# Side-chain replacements in a nanobody against an SCP domain-containing protein

The target was an SCP domain-containing protein from Eumetazoa.

Target sequence: MLAAHNSYRARHCAQPLQLDDTLCRSAQDYAQKLASTNQFSHSGTKGVGENLYKAWSSTTIKINGATAVTSWYNEIKDYNFNNGGFSMKTGHFTQVVWRNTKKLGVGVAYADEGRTVYVVAQYSPPGNYQGQYQANVRPQGSC

Starting nanobody, numbered sequentially: DVQLVESGGGLVQPGGSLRLSCAASESISDINYLAWYRQGPGEQRELVAVINFSDGTDYADSVKGRFTISRDNAKNMVYLLMSNLRPEDTAVYYCNRLYGGPWGQGTQVTVSS

The two are predicted to dock like this:
């Protein structure tokens, strides 16, 4: 998770994130709540950004540490760097590469006898501030 | 958990306007995403509008240019201003966190001539 974030962030002129123990505990606790309720919803945790990922397989689900991050990053295909702003189609991508975000927390939990996975990433300071996209979401190779 | 209660629905003629309200039980100023959904007769619930903690907004294509989501942090309120209403906008409207649950009772909007 962290290495994948930092690989994508480097492409967009964002400094590497650092794992934060408090955010990791919060993200892991929420991932376990998602798995126990089997409901896919944002935590409403105040003062943090949050990306969620869910996947299901007919057998035991197999994901690696980059799977969720790549899914979030691939929203780049819908992002307009010349007219940046919040969109539901791109909000995960913009949080991944948000320049002012410094800390990451990650949590992973399984449901349905290992057939469903929930991945939670929490970010501090939060991204997706309206009016701050041009400064925080830079085009690939712009540095 | 924040509790969200919808109100302001009613019967409206086509082309009319209506403002829905959503009262929150606690501060919404830091909640990342708040949304309006709707569910028409025999349909699945669909996302209509979303607003983030910094007033960034997005809309379903079917309502772009006609509906406006807003919020008032001082009053702990989320609003949906609906303009140029059409019969296909007839639905129960729900306020929630983005991808949230549980759902409230909603507020009925009926657009008929």
């Amino acid at each position: 998770m962290l290495a994948a974030h930092n690989s994508y962030r480097a492409r967009h002129c964002a400094q590497p994130l650092q794992l934060d123990d408090t955010l990791c505990r919060s993200a892991q606790d929420y991932a376990q709540k998602l798995a126990s309720t089997n409901q896919f919803s944002h935590s409403g945790t105040k003062g943090v950004g949050e990306n969620l990922y869910k996947a299901w397989s007919s057998t035991t689900i197999k994901i690696n540490g980059a799977t969720a991050v790549t899914s979030w990053y691939n929203e780049i295909k819908d992002y307009n760097f010349n007219n940046g702003g919040f969109s539901m189609k791109t909000g995960h991508f913009t949080q991944v590469v948000w320049r002012n975000t410094k800390k990451l927390g990650v949590g992973v939990a399984y449901a349905d006898e290992g057939r469903t996975v929930y991945v939670v990433a929490q970010y501090s300071p939060p991204g997706n501030y309206q009016g701050q996209y041009q400064a925080n979401v830079r085009p690939q190779g712009s540095c | 958990d924040v509790q969200l209660v919808e109100s302001g629905g009613g019967l409206v003629q086509p082309g009319g306007s209506l403002r829905l309200s959503c009262a929150a039980s606690e501060s919404i100023s830091d909640i990342n995403y708040l949304a309006w959904y709707r569910q028409g007769p025999g349909e699945q619930r669909e996302l209509v509008a979303v607003i983030n903690f910094s007033d960034g907004t997005d809309y379903a294509d079917s309502v772009k240019g006609r509906f406006t989501i807003s919020r008032d942090n001082a009053k702990n309120m989320v609003y949906l201003l609906m303009s140029n209403l059409r019969p296909e906008d007839t639905a129960v409207y729900y306020c929630n966190r983005l991808y949230g649950g549980p759902w409230g009772q909603g507020t009925q909007v009926t657009v008929s001539s």

All structures were computer-generated, and the effects on binding were predicted from them rather than measured.

## CDR2 and CDR3

The first mutant carried N52Q+F53L in the binder's CDR2. The starting design could not be placed reliably on the target, so neither original residue had known contacts. Predicted affinity decreased. The mutant's placement was also uncertain, leaving the loss unexplained.

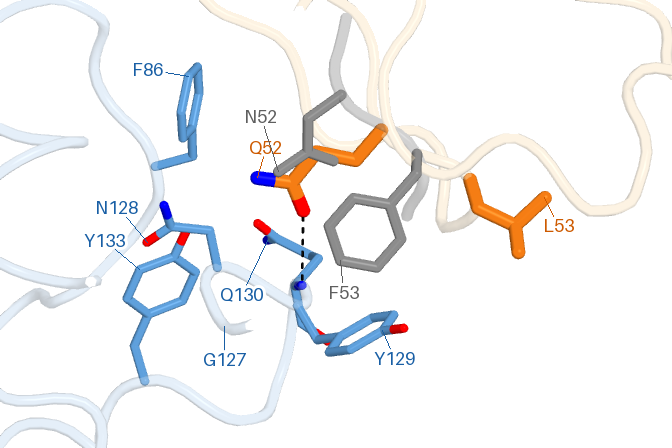
N52Q+F53L near target F86, N128 and Y129, with old side chains gray, new ones orange and target residues blue. These views use one predicted model apiece and draw its polar contacts as dashes; some don't hold up in repeat predictions, and the text doesn't count them.

D58M+Y99L changed a CDR2 and a CDR3 residue of the starting design, again without known partners. Predicted binding was reduced, and no dependable binding mode emerged to suggest why.

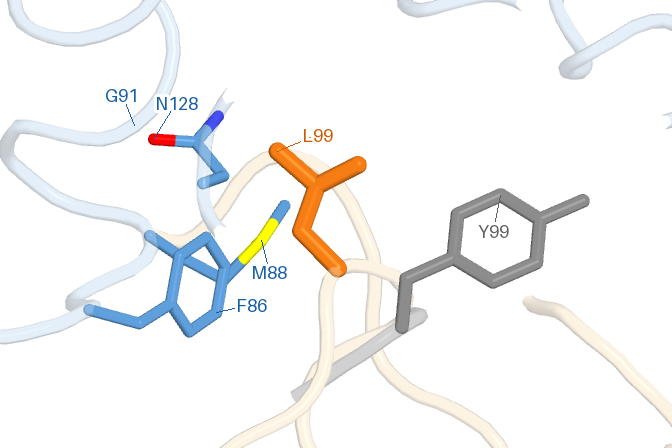
Y99L near target F86 and M88, with the old binder laid onto the new pose.

F53Y+L98G altered another pair of unplaced residues in these loops. Predicted affinity increased, and the mutant became the running best. In the now defined complex, binder Y53 lay against target P126 and Y129 and hydrogen-bonded to the G127 backbone, while binder G98 grazed target F40 and S41. The added hydroxyl may have anchored CDR2, or removing leucine may have relieved crowding.

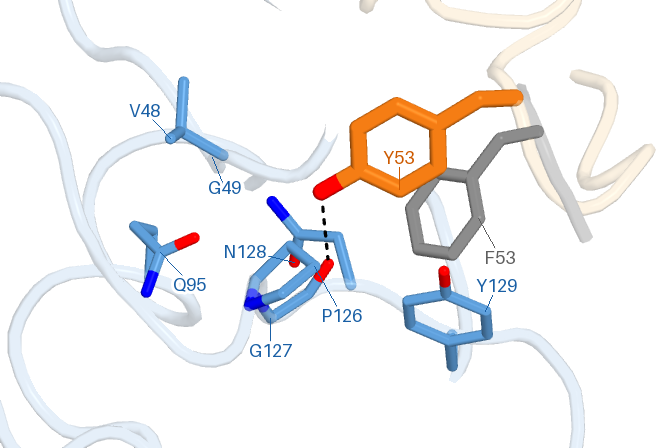
F53Y beside target P126, G127 and Y129.

Y53L+G98M then replaced both that tyrosine and the glycine beside target F40 and S41. Predicted binding was greatly reduced, and the placement became uncertain again. Loss of the ring and its hydrogen bond, renewed bulk at position 98, or both could have been responsible.

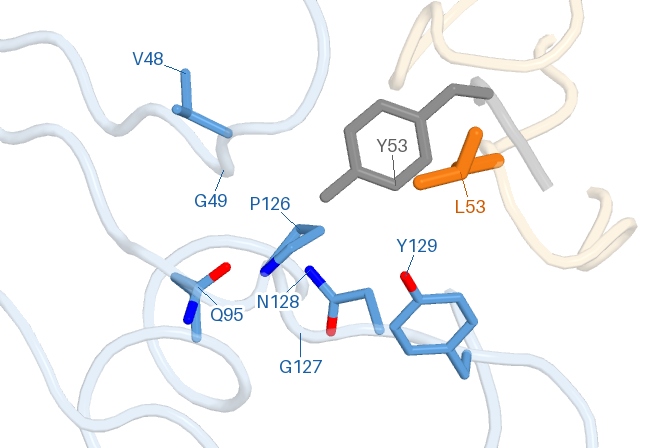
Y53L beside target P126, G127 and Y129.

D58G removed a CDR2 side chain from a residue that touched target F86, S87 and M88 and hydrogen-bonded to S87 and the M88 backbone. Predicted affinity fell sharply, with no reliable complex remaining. This target loop probably needed a side chain to rest against, and glycine may also have loosened the binder's backbone.

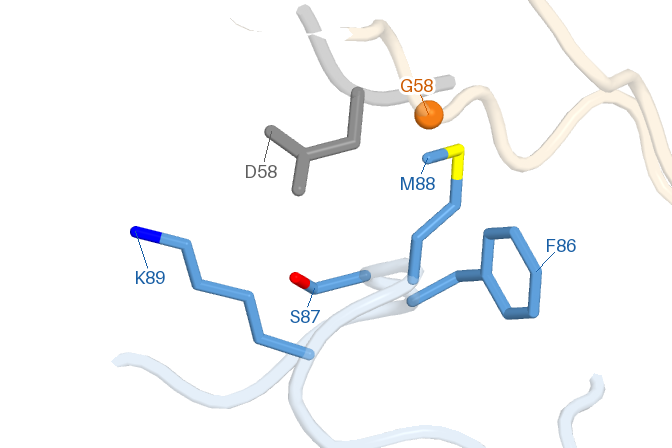
D58G beside target F86, S87, M88 and K89.

## CDR1 and the surface around target H42

In N32H+V50P, the original CDR1 asparagine contacted target H42 and E50, and the CDR2 valine contacted target F86 and M88. The pair was expected to reduce affinity. Both new residues kept those partners, H32 also reached target G49, and binder D30 gained a salt bridge to target K46. However, binder D58 lost its contacts with F86 and M88, possibly because proline distorted CDR2.

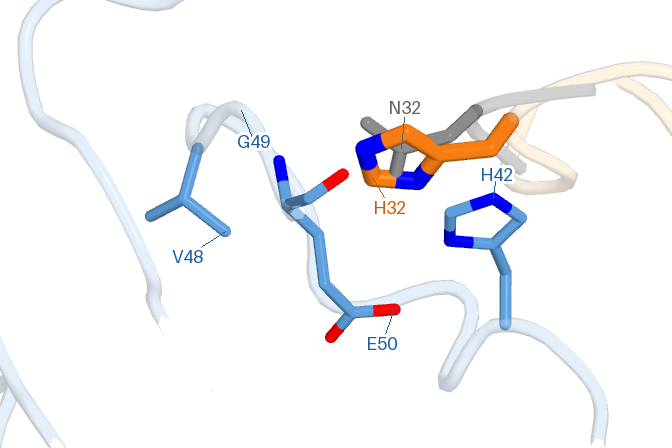
N32H beside target H42, G49 and E50.

N32Q+Y33L lengthened the same asparagine and replaced its neighbor, which touched target H42 and F86 and hydrogen-bonded to N128. Predicted binding was greatly improved, and both replacements joined the running best. Q32 contacted target H42, G49 and E50 and hydrogen-bonded to the backbone of G44 and V48, whereas L33 retained only F86. The longer amide plausibly reached backbone groups that asparagine could not, although its contribution was not separated from that of leucine.

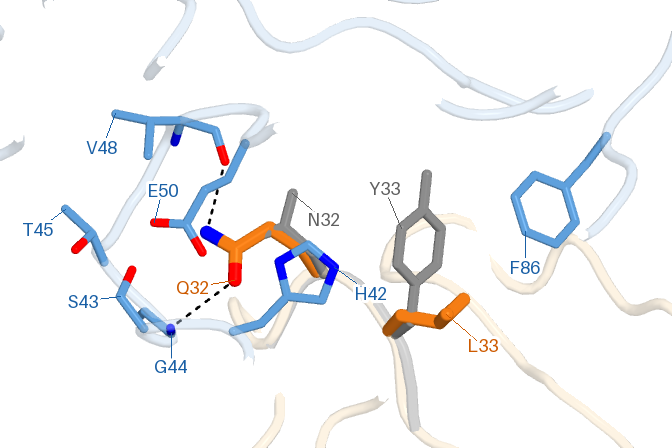
N32Q+Y33L among target H42, G44, V48, E50 and F86.

## CDR3 along target Q39 and F40

G101K gave a side chain to a CDR3 residue that had only brushed target F40 and S41. Predicted affinity increased, and the lysine was carried forward. K101 rested against target Q39, and binder Y99, G100 and K101 all formed backbone-to-backbone hydrogen bonds with target F40. Y99 also gained a hydrogen bond to target H42 while losing contact with H92. No salt bridge appeared, so the benefit probably came from better seating of the loop rather than from charge.

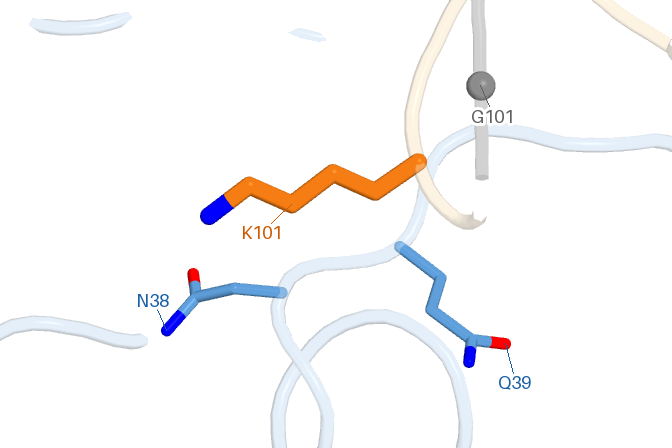
G101K beside target N38 and Q39.

## CDR2 and its neighboring loops

N52Y enlarged a CDR2 residue that touched target F86 and hydrogen-bonded to the N128 backbone. A large decrease in predicted affinity followed, and the binder could no longer be positioned with confidence. The space between these target loops may have suited a small amide but not a ring.

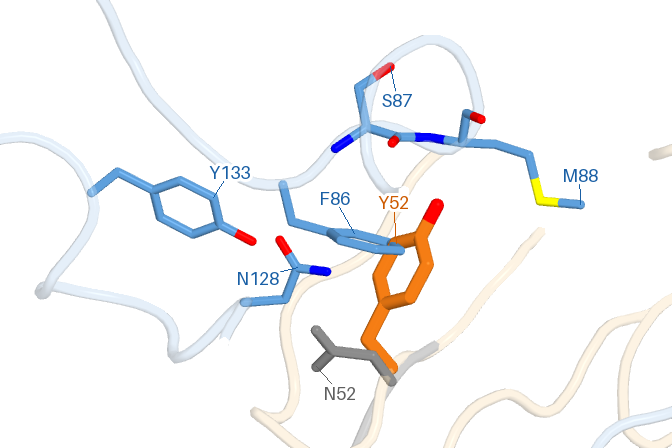
N52Y near target F86 and N128, with the mutant laid onto the earlier design's pose.

D58Y replaced the aspartate that hydrogen-bonded to target S87 and the M88 backbone. Predicted binding was essentially unchanged, and the running best kept aspartate. Tyrosine lost those bonds but lay along target F86, S87, M88 and K89. Elsewhere, binder L33 shifted from target F86 to H42, and the binder's K101 backbone bonded to target S41. Broader surface contact apparently compensated for the polar bonds, as glycine could not.

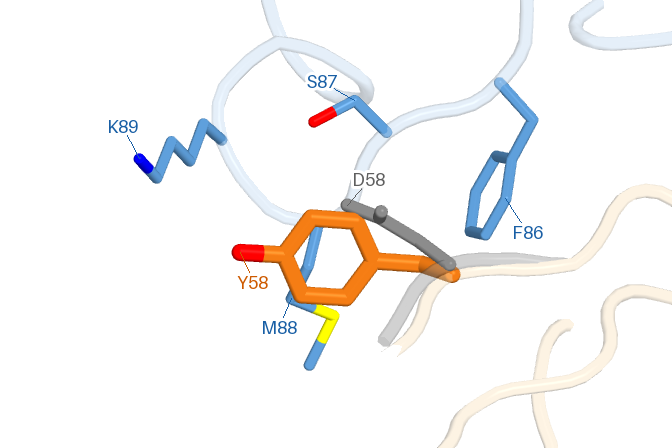
D58Y beside target F86, S87, M88 and K89.

Y53N+K101R changed the tyrosine contacting target G49, P126, G127 and Y129, along with the lysine beside target Q39 and F40. Predicted affinity dropped steeply, and no trustworthy complex was obtained. Losing the ring was the more drastic chemical change, but an effect of arginine could not be excluded.

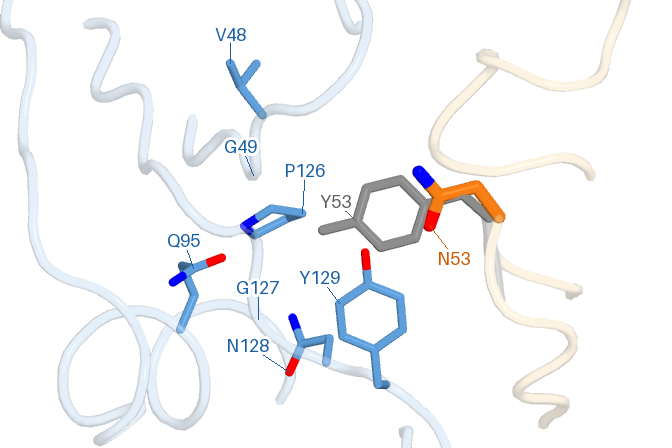
Y53N beside target G49, P126, G127 and Y129.

N52R+G100F replaced the asparagine between target F86 and N128 and the glycine paired with the target's F40 backbone. This mutant was expected to reduce affinity greatly, and its binding mode was unresolved. Either large side chain might have obstructed a close approach to the target backbone.

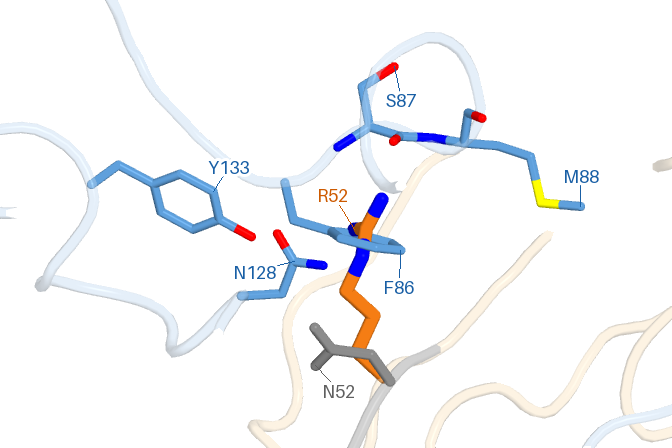
N52R near target F86 and N128, with the mutant laid onto the earlier design's pose.

Q32Y+Y53F altered residues that hydrogen-bonded to the target backbone, the glutamine at G44 and V48 and the tyrosine at G127. Predicted binding was reduced. F53 stayed against target P126 and Y129 without its hydrogen bond, while Y32 bonded instead to target Q95, N128 and the G127 backbone. Binder R97 lost its bond to target S43, and binder Y99 its bonds to F40 and H42, suggesting that the new arrangement came at the expense of CDR3.

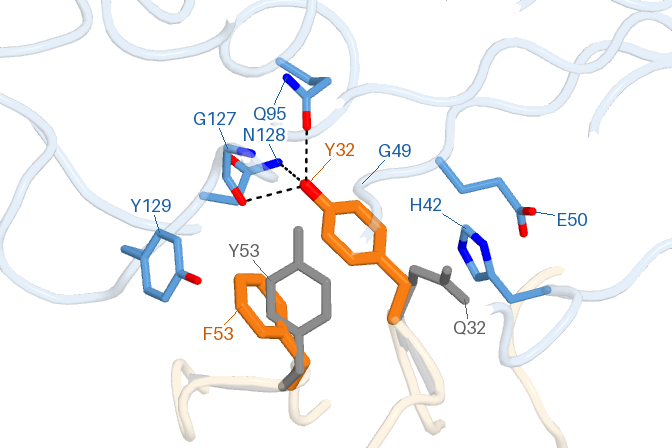
Q32Y+Y53F among target H42, Q95, G127, N128 and Y129.

V50I+Y53R exchanged the valine against target F86 and M88 and the tyrosine against target G49, P126 and Y129. Predicted affinity decreased markedly. I50 kept the valine's partners, but R53 retained only P126 and bonded to the target backbone at V48 instead of G127. Binder Q32 also lost its bond to target G44. A flexible, charged chain was probably a poor substitute for the ring, although isoleucine may have contributed.

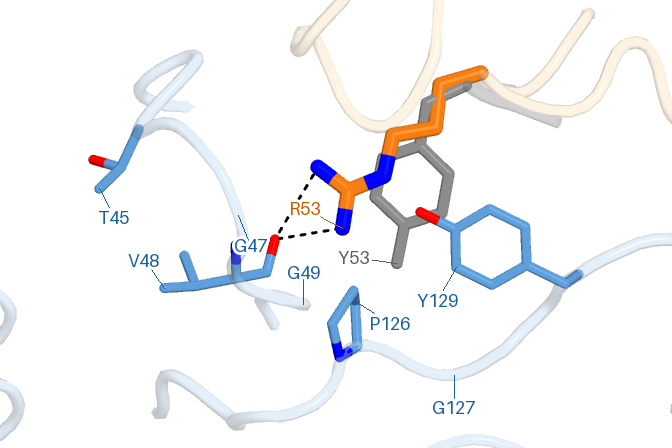
Y53R beside target V48, P126, G127 and Y129.

T57W+D58Y replaced a threonine in slight contact with target F86 and the aspartate bonded to target S87 and M88. Predicted binding was strongly reduced, with no credible placement. Because D58Y alone had been tolerated, the likely cause was the bulk of tryptophan, by itself or next to tyrosine.

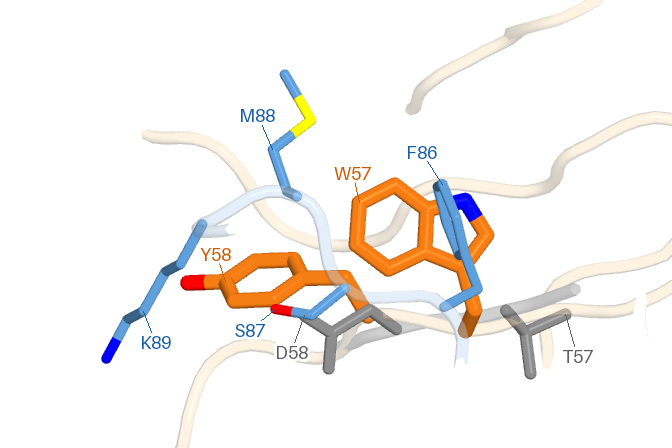
T57W+D58Y near target F86 to K89, with the mutant laid onto the earlier design's pose.

In S54Y+P102N, the original serine touched target Y129 and hydrogen-bonded to the N128 and Q130 backbone, while the CDR3 proline leaned on target Q39. Predicted affinity decreased greatly, and the complex became ill-defined. Tyrosine may have been too large for the serine's site, or CDR3 may have needed the rigidity of proline.

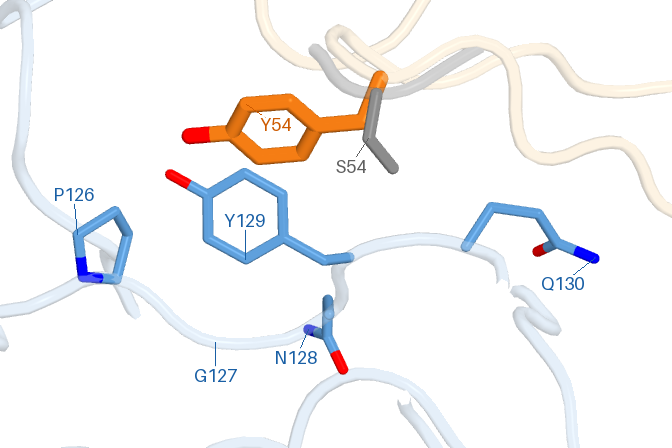
S54Y beside target N128, Y129 and Q130.

## The base of CDR3

R97L replaced an arginine that paired its backbone with target H42 and also hydrogen-bonded to the backbone of H42 and S43. The replacement was expected to reduce affinity substantially. Leucine only skimmed target S41, H42 and G44. Binder Y99 lost its bonds to target F40 and H42, and binder Y53 lost contact with target G49. Gains elsewhere, including a salt bridge from binder E26 to target K46, did not compensate. The arginine's hydrogen-bond donors probably helped hold CDR3 in register.

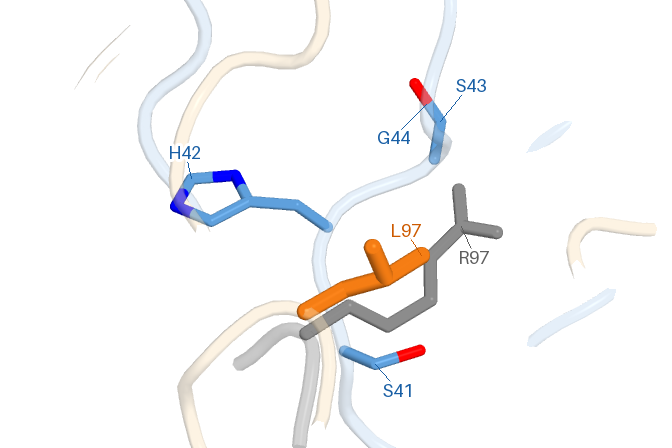
R97L beside target S41, H42, S43 and G44.

## The interface as a whole

The best design overall carried N32Q+Y33L+F53Y+L98G+G101K. Its interface was modelled with confidence, and its predicted binding was greatly improved over the start.

Final sequence: DVQLVESGGGLVQPGGSLRLSCAASESISDIQLLAWYRQGPGEQRELVAVINYSDGTDYADSVKGRFTISRDNAKNMVYLLMSNLRPEDTAVYYCNRGYGKPWGQGTQVTVSS

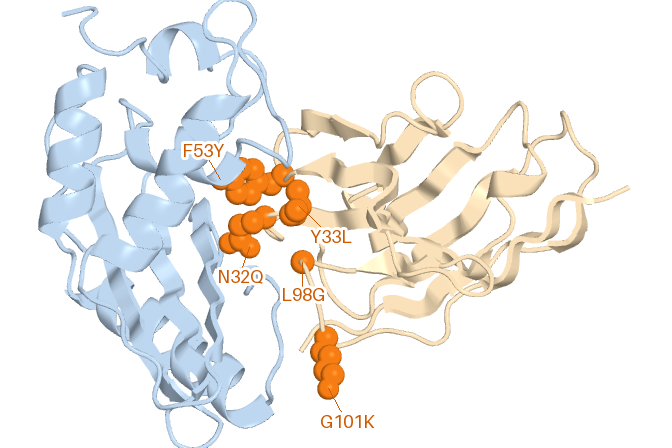
The final complex, with the target pale blue, the binder pale orange and side chains that differ from the start as orange spheres.

The predictions favored a binder that hydrogen-bonded to the exposed backbone of the target's loops. Binder Q32 supplied a long amide to target G44 and V48. In CDR2, Y53 offered a ring to target P126 and Y129 and a hydrogen bond to G127, flanked by the small polar binder residues N52 and S54. In CDR3, arginine at 97 and lysine at 101 supported backbone pairing with target F40 and H42. Hydrophobic binder residues L33, L47 and V50 covered the target's F86 and M88 patch, beside which position 58 accepted aspartate or tyrosine.

The predictions disfavored tyrosine at binder position 52, glycine at 58, leucine at 97 and, at least alongside Y58, tryptophan at 57. They also argued against replacing Y53, placing proline at 50, or putting rings at 32, 54 or 100, although that evidence came only from paired replacements.